Interviewer: The target is a MarR family transcriptional regulator from Pseudonocardiaceae: MTASTLSHRDVEFLKAVADGRVELTASSEPHVYVDGLSCCDQFGARLLIHAGLVRRVPGNGSRIPAKLTDAGRDAIR

The starting binder is an antibody Fv, numbered sequentially along each chain: VH: EVQLVESGGGLVQPGGSLRLSCAASGFTVSLFFIHWVRQAPGKGLEWVGWIYLRQGKTDYADSVKGRFTISADTSKNTAYLQMNSLRAEDTAVYYCARQAEDILYWGQGTLVTVSS VL: DIQMTQSPSSLSASVGDRVTITCRASQDIYDALAWYQQKPGKAPKLLIYSADTLESGVPSRFSGSGSGTDFTLTISSLQPEDFATYYCQQGESTRLTFGQGTKVEIK

Computed backbone of the complex, before any changes:
Amino acid sequence: MTASTLSHRDVEFLKAVADGRVELTASSEPHVYVDGLSCCDQFGARLLIHAGLVRRVPGNGSRIPAKLTDAGRDAIR
Amino acid sequence: EVQLVESGGGLVQPGGSLRLSCAASGFTVSLFFIHWVRQAPGKGLEWVGWIYLRQGKTDYADSVKGRFTISADTSKNTAYLQMNSLRAEDTAVYYCARQAEDILYWGQGTLVTVSS
Amino acid sequence: DIQMTQSPSSLSASVGDRVTITCRASQDIYDALAWYQQKPGKAPKLLIYSADTLESGVPSRFSGSGSGTDFTLTISSLQPEDFATYYCQQGESTRLTFGQGTKVEIK
Repeated sequence: MTASTLSHRDVEFLKAVADGRVELTASSEPHVYVDGLSCCDQFGARLLIHAGLVRRVPGNGSRIPAKLTDAGRDAIR
Repeated sequence: EVQLVESGGGLVQPGGSLRLSCAASGFTVSLFFIHWVRQAPGKGLEWVGWIYLRQGKTDYADSVKGRFTISADTSKNTAYLQMNSLRAEDTAVYYCARQAEDILYWGQGTLVTVSS
Repeated sequence: DIQMTQSPSSLSASVGDRVTITCRASQDIYDALAWYQQKPGKAPKLLIYSADTLESGVPSRFSGSGSGTDFTLTISSLQPEDFATYYCQQGESTRLTFGQGTKVEIK
């Protein structure tokens, strides 16, 4: 059995996604915004996105709302 | 370049055990979901289970739960599938795959044959 | 678990034909749908991800469409190398599920 290595910052980011406070640009390496401001830990946020915990809500625009996947919801439970 | 190489397949009798290895390169195995997916001869794809070390969790298909265990060794960048109490219906090519968002990057597979 | 129903199970077509394969999810998976091609003796190869995005190096005759529960893979002009089995896969749930496959045979 392996203990979780998700940091407090990682969990708070995921909670912000669940609250609808996160937006992503449409790039394959998206820029991440929290409450309309650039996220201070772009690398950590992108790692969670690439792992499959966070994805874009399908749609158009320069900044696209993010949502949690099932894995992302499980990570903050 | 992401690569996964499965090994450890072979012939085993019913009730036996076998451990498969999935050696990863081009990415760090502890940062992503690693899945095992199998394909019986002439059949479709069946998900077996996953490990995600960042949550310290695994999950398994009902058909293998209690018999199969997924683990990983981060120092070797390798995931494992321990298969116990093997049955004829477990005969398949076993693939490991790294999940990236909603897609999988597959290894080439290793054949497991469970036969008397 | 999310069930993926793929149709047809097999088809025969001629070189140059337009081929359409459908996949239906038992619940909303948004655009979390991938299409794979598998040739005998080889691992599945990614063609399309996020429902409609073509993987690098995949010929432009392949396209994907759909969202929600209904998805389509289209081959606009079938080529001899497209003889293969095609699978859809949902990626919304970590408990991955695949369509049963569509075997495309050349007449």

Where do they meet?

Designer: The heavy chain covers the target's helical residues L47, H50, A51, A71, D74 and A75, along with its L53 and its N-terminal stretch from S4 to D10. The light chain faces target R55, K67, D70 and R73. Every structure and outcome here reflects a prediction model's view of the interface, with nothing measured in a lab.

Interviewer: What does heavy-chain R54->S do?

Designer: This CDR-H2 arginine makes backbone hydrogen bonds with target S4 and T5, rests against L6 and forms a salt bridge with D10. Serine is computed to be strongly unfavorable. No reliable binding arrangement emerges, probably because so short a side chain replaces neither the packing nor the charge. Arginine stays.

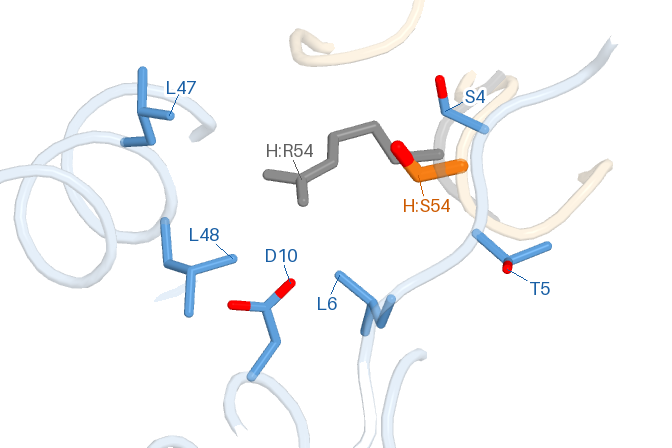
Heavy-chain R54->S near target S4, T5, L6 and D10, with the old side chain gray, the new one orange and target residues blue. Dashes in these pictures mark polar contacts in a single prediction; the text goes by what most predictions agree on, which may be fewer bonds.

Interviewer: And heavy-chain E101->G?

Designer: In CDR-H3, the glutamate lies against target H50 and hydrogen-bonds to it through both backbone and side chain. The computed effect is neutral, so it is not kept. Glycine preserves the backbone bond, and heavy-chain F33 picks up target L53, suggesting the glutamate side chain is dispensable here.

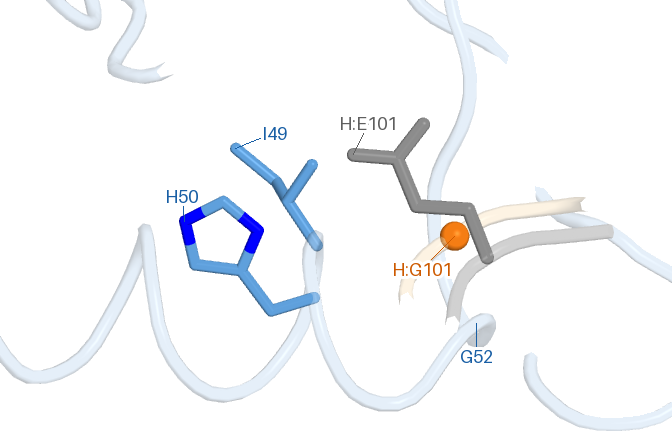
Heavy-chain E101->G beside target I49, H50 and G52.

Interviewer: How about heavy-chain L31->F?

Designer: That CDR-H1 leucine leans on target L47. The design comes out about level, and leucine remains. Phenylalanine meets the same residue, again with heavy-chain F33 reaching target L53, so the extra bulk apparently adds little.

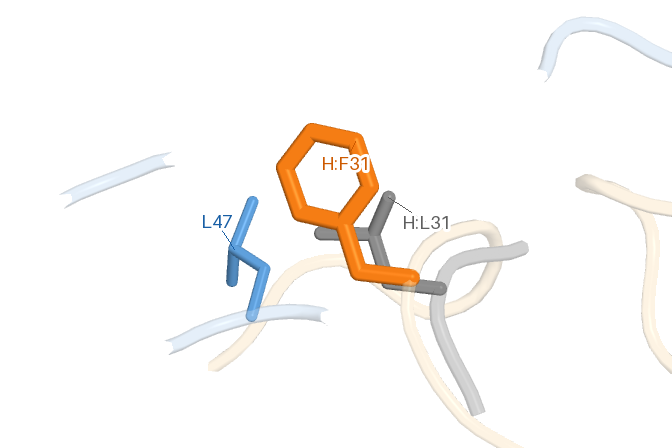
Heavy-chain L31->F next to target L47.

Interviewer: What happens with heavy-chain L53->I + light-chain Y30->R?

Designer: The CDR-H2 leucine grazes target T2, A3 and T5, while the CDR-L1 tyrosine sits against target K67. Together the substitutions are computed to be highly unfavorable and are dropped. The complex cannot be placed with confidence. Arginine may be repelled by target K67 and R55, but neither substitution is tested alone.

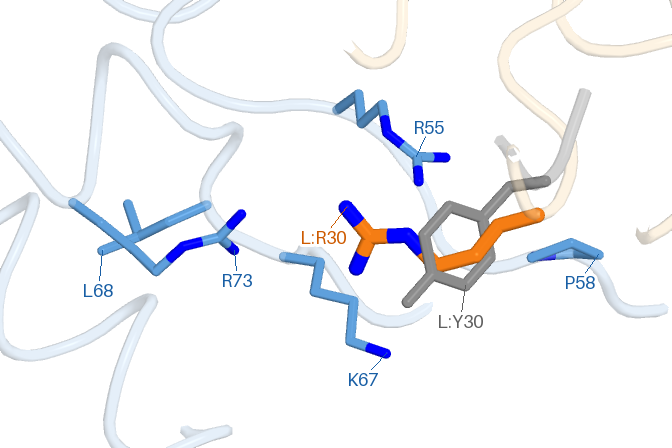
Light-chain Y30->R among target R55, P58, K67 and R73.

Interviewer: And heavy-chain Q99->E + light-chain S93->N?

Designer: Both are marginal CDR3 contacts, the glutamine with target H50 and A51, the serine with target D70. The prediction is very unfavorable, so the starting design stands. No dependable arrangement results, and those faint contacts do not explain why.

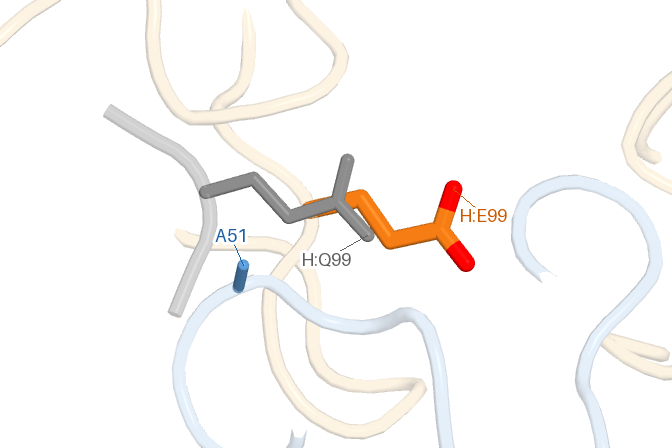
Heavy-chain Q99->E near target A51.

Interviewer: What about light-chain Y30->E + A32->V?

Designer: The tyrosine rests on target K67, and the alanine just brushes target R55. This pair is computed to be strongly favorable and becomes the best design so far. Glutamate forms salt bridges with both target residues, while valine still only brushes R55. Light-chain T94 gains a backbone hydrogen bond to target D70, light-chain E92 no longer sits close to that acid, and light-chain D31 leaves target P58. Matching the basic patch is the likeliest reason, though valine may contribute.

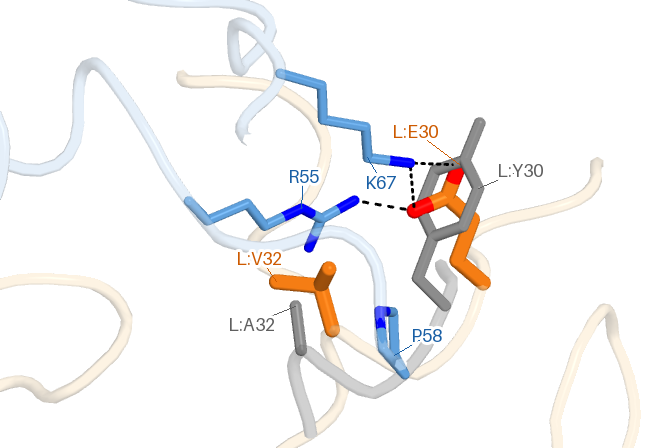
Light-chain Y30->E + A32->V with target R55, P58 and K67.

Interviewer: From there, what does heavy-chain L31->Y + light-chain E30->I do?

Designer: The leucine now only skims target L47 and A51, and the glutamate bridges target R55 and K67. The result is computed to be unfavorable, and neither substitution is kept. Tyrosine settles against target L47, and heavy-chain L53 against target T2, but isoleucine hardly reaches K67 and the bond to target D70 disappears. The lost salt bridges probably outweigh the added packing.

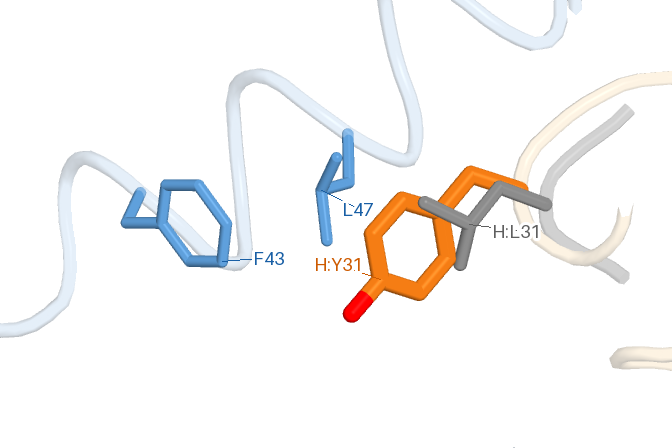
Heavy-chain L31->Y beside target F43 and L47.

Interviewer: How does heavy-chain E101->T fare?

Designer: Glutamate still holds target H50 by backbone and side chain. Threonine is computed to be markedly unfavorable and is discarded. Only the backbone bond to H50 survives; light-chain V32 closes on target R55, and light-chain T94 loses its bond to target D70. Since glycine is tolerated in the starting design, lost side-chain contacts seem an incomplete explanation. Threonine's branching may strain the loop, or the changed light chain may matter.

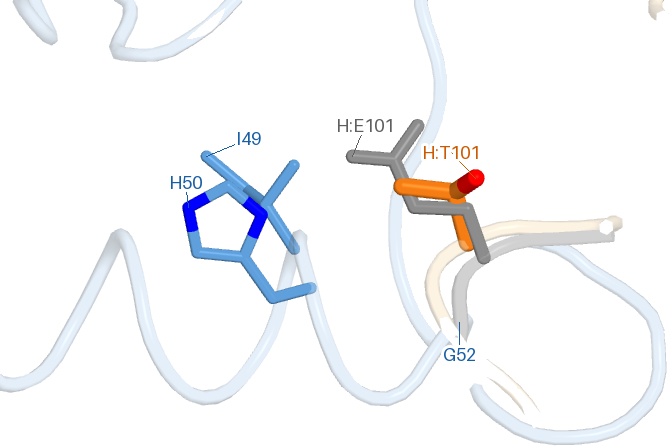
Heavy-chain E101->T alongside target I49, H50 and G52.

Interviewer: And heavy-chain Q55->M?

Designer: This CDR-H2 glutamine hydrogen-bonds to target D74 and touches A75. The substitution is computed to be favorable and joins the best design so far. Methionine gives up the hydrogen bond and lies along both residues. A flexible nonpolar chain plausibly suits this helix surface, where heavy-chain K57 already pairs with the charge of target D74.

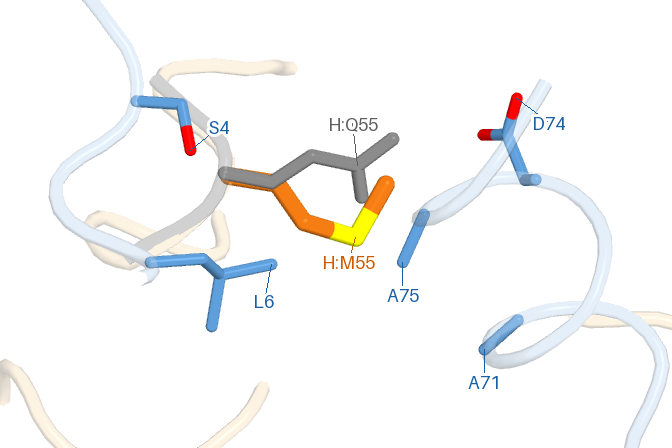
Heavy-chain Q55->M near target L6, A71, D74 and A75.

Interviewer: What comes of light-chain T94->D?

Designer: The CDR-L3 threonine contacts target A71 and has that backbone bond to target D70. Aspartate is computed to be unfavorable by a wide margin, so threonine stays. The bond goes, the contact with A71 fades, and light-chain E92 loses its salt bridge to target R73. A negative charge so near target D70 probably pushes the loop away.

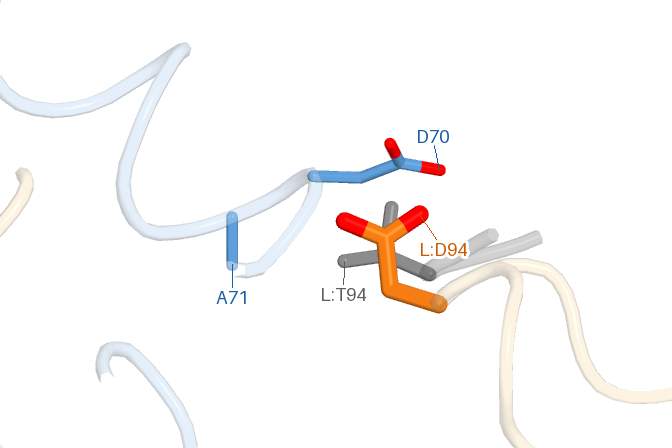
Light-chain T94->D beside target D70 and A71.

Interviewer: What about heavy-chain A100->Y?

Designer: This CDR-H3 alanine scarcely reaches target H50. The computed outcome is favorable, making this the best design so far. Tyrosine both presses against H50 and hydrogen-bonds to it, likely using surface that a methyl group leaves uncovered.

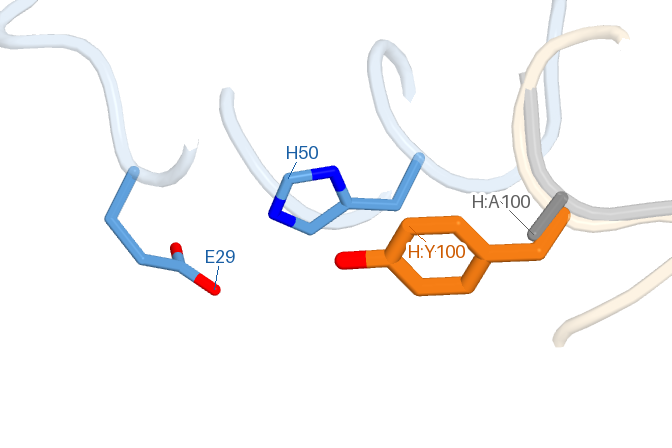
Heavy-chain A100->Y with target E29 and H50.

Interviewer: And heavy-chain Y52->F?

Designer: The CDR-H2 tyrosine covers target A51 and L53. The prediction is essentially unchanged, and tyrosine is retained. Phenylalanine makes the same contacts, which suggests the ring matters more than the hydroxyl.

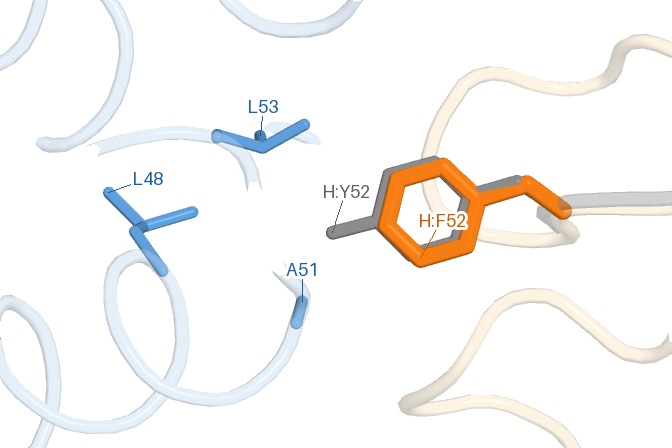
Heavy-chain Y52->F near target L48, A51 and L53.

Interviewer: How does heavy-chain L53->V turn out?

Designer: Here the leucine has only a glancing contact with target T5. Valine is computed to be neutral and is not adopted. It grazes target A3 and T5, so neither side chain seems to contribute much.

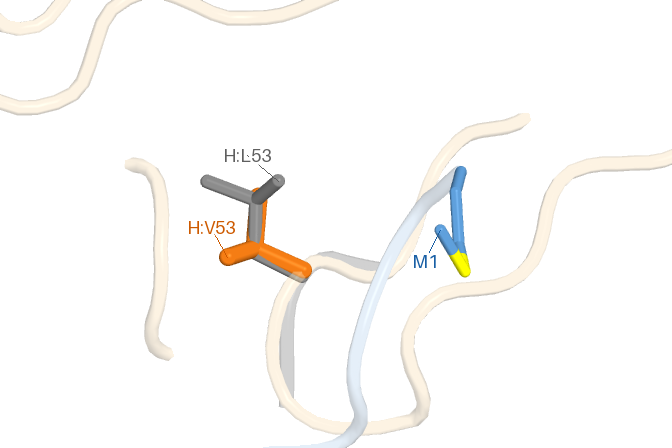
Heavy-chain L53->V near target M1.

Interviewer: What happens with heavy-chain R54->D?

Designer: The arginine now makes backbone bonds with target S4, T5 and L6, still lying on L6 and pairing with D10. Aspartate is computed to be sharply unfavorable and is rejected. The backbone bonds to T5 and L6 persist, but the rest go, despite new contacts from heavy-chain F33 to target L53 and heavy-chain K57 to the target D74 backbone. A short acid presumably cannot cover L6 and may repel D10.

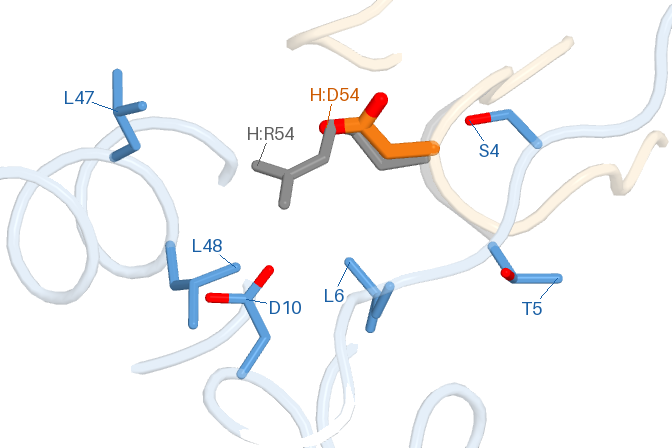
Heavy-chain R54->D among target S4, T5, L6 and D10.

Interviewer: And light-chain V32->D + T94->V?

Designer: The valine lightly touches target R55, and the threonine sits against target A71. This design is computed to be unfavorable and is set aside. Aspartate gains a salt bridge to R55, but the new valine makes little contact with A71, and light-chain E92 ends up near the like charge of target D70. Those costs may exceed the gain, though the two substitutions cannot be separated.

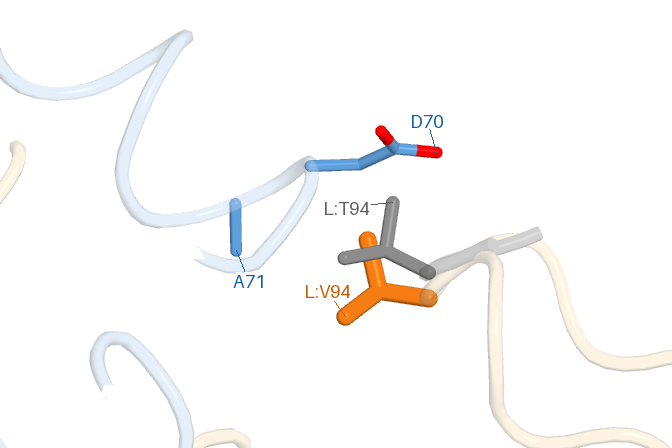
Light-chain T94->V next to target D70 and A71.

Interviewer: What does heavy-chain I51->L do?

Designer: This CDR-H2 isoleucine has no consistent contact with the target. The computed result is about the same, so isoleucine stays. Leucine has none either, as might be expected of a conservative substitution outside the contact surface.

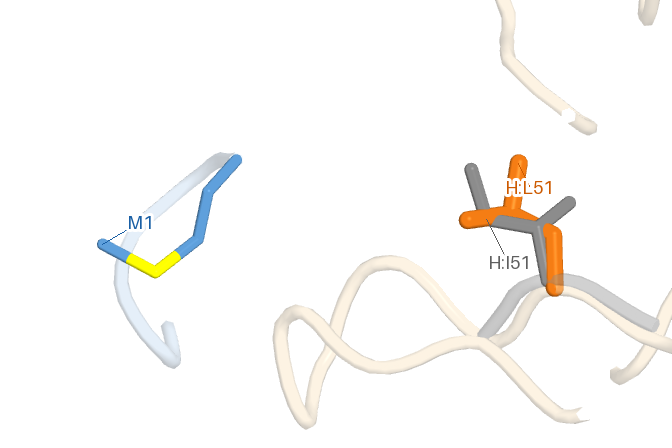
Heavy-chain I51->L with target M1.

Interviewer: How about heavy-chain R54->L?

Designer: Arginine again bonds to target S4, T5 and L6, covers L6 and pairs with D10. Leucine is computed to be unfavorable and is not kept. It preserves the backbone bonding and the L6 packing but lacks the salt bridge. With serine and aspartate each costing more, both nonpolar reach and positive charge appear to count.

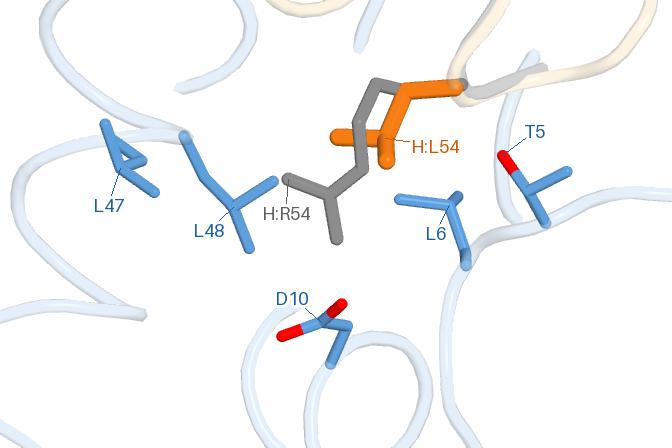
Heavy-chain R54->L beside target T5, L6 and D10.

Interviewer: Which design is best overall?

Designer: The one carrying light-chain Y30->E + A32->V and heavy-chain Q55->M + A100->Y: VH: EVQLVESGGGLVQPGGSLRLSCAASGFTVSLFFIHWVRQAPGKGLEWVGWIYLRMGKTDYADSVKGRFTISADTSKNTAYLQMNSLRAEDTAVYYCARQYEDILYWGQGTLVTVSS VL: DIQMTQSPSSLSASVGDRVTITCRASQDIEDVLAWYQQKPGKAPKLLIYSADTLESGVPSRFSGSGSGTDFTLTISSLQPEDFATYYCQQGESTRLTFGQGTKVEIK

It is computed to be far more favorable than the start, with a confidently predicted interface.

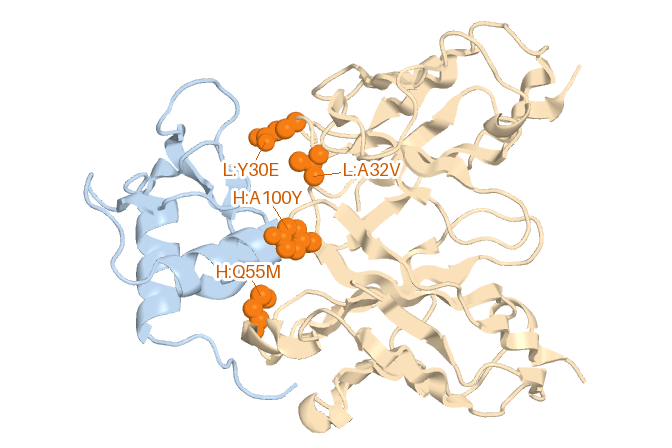
The whole final complex, with the target pale blue, the binder pale orange and side chains that differ from the start as orange spheres.

Interviewer: What does this target want from a binder?

Designer: On the heavy chain, the predictions favor arginine at 54 for target L6 and D10, an aromatic ring at 52 over target A51 and L53, methionine at 55 along target D74 and A75, and tyrosine at 100 against target H50. Heavy-chain F32, F33 and K57 also make contacts but are never varied.

On the light chain, they favor glutamate at 30, introduced together with valine at 32, facing target R55 and K67, and threonine at 94 against target A71. Light-chain E92 ends up paired with target R55 as well.

They argue against short side chains at heavy-chain 54, threonine at heavy-chain 101 and an acid at light-chain 94. Paired substitutions also cast doubt on a basic or nonpolar residue at light-chain 30, and on changing heavy-chain Q99 and light-chain S93 together, faint though their contacts are.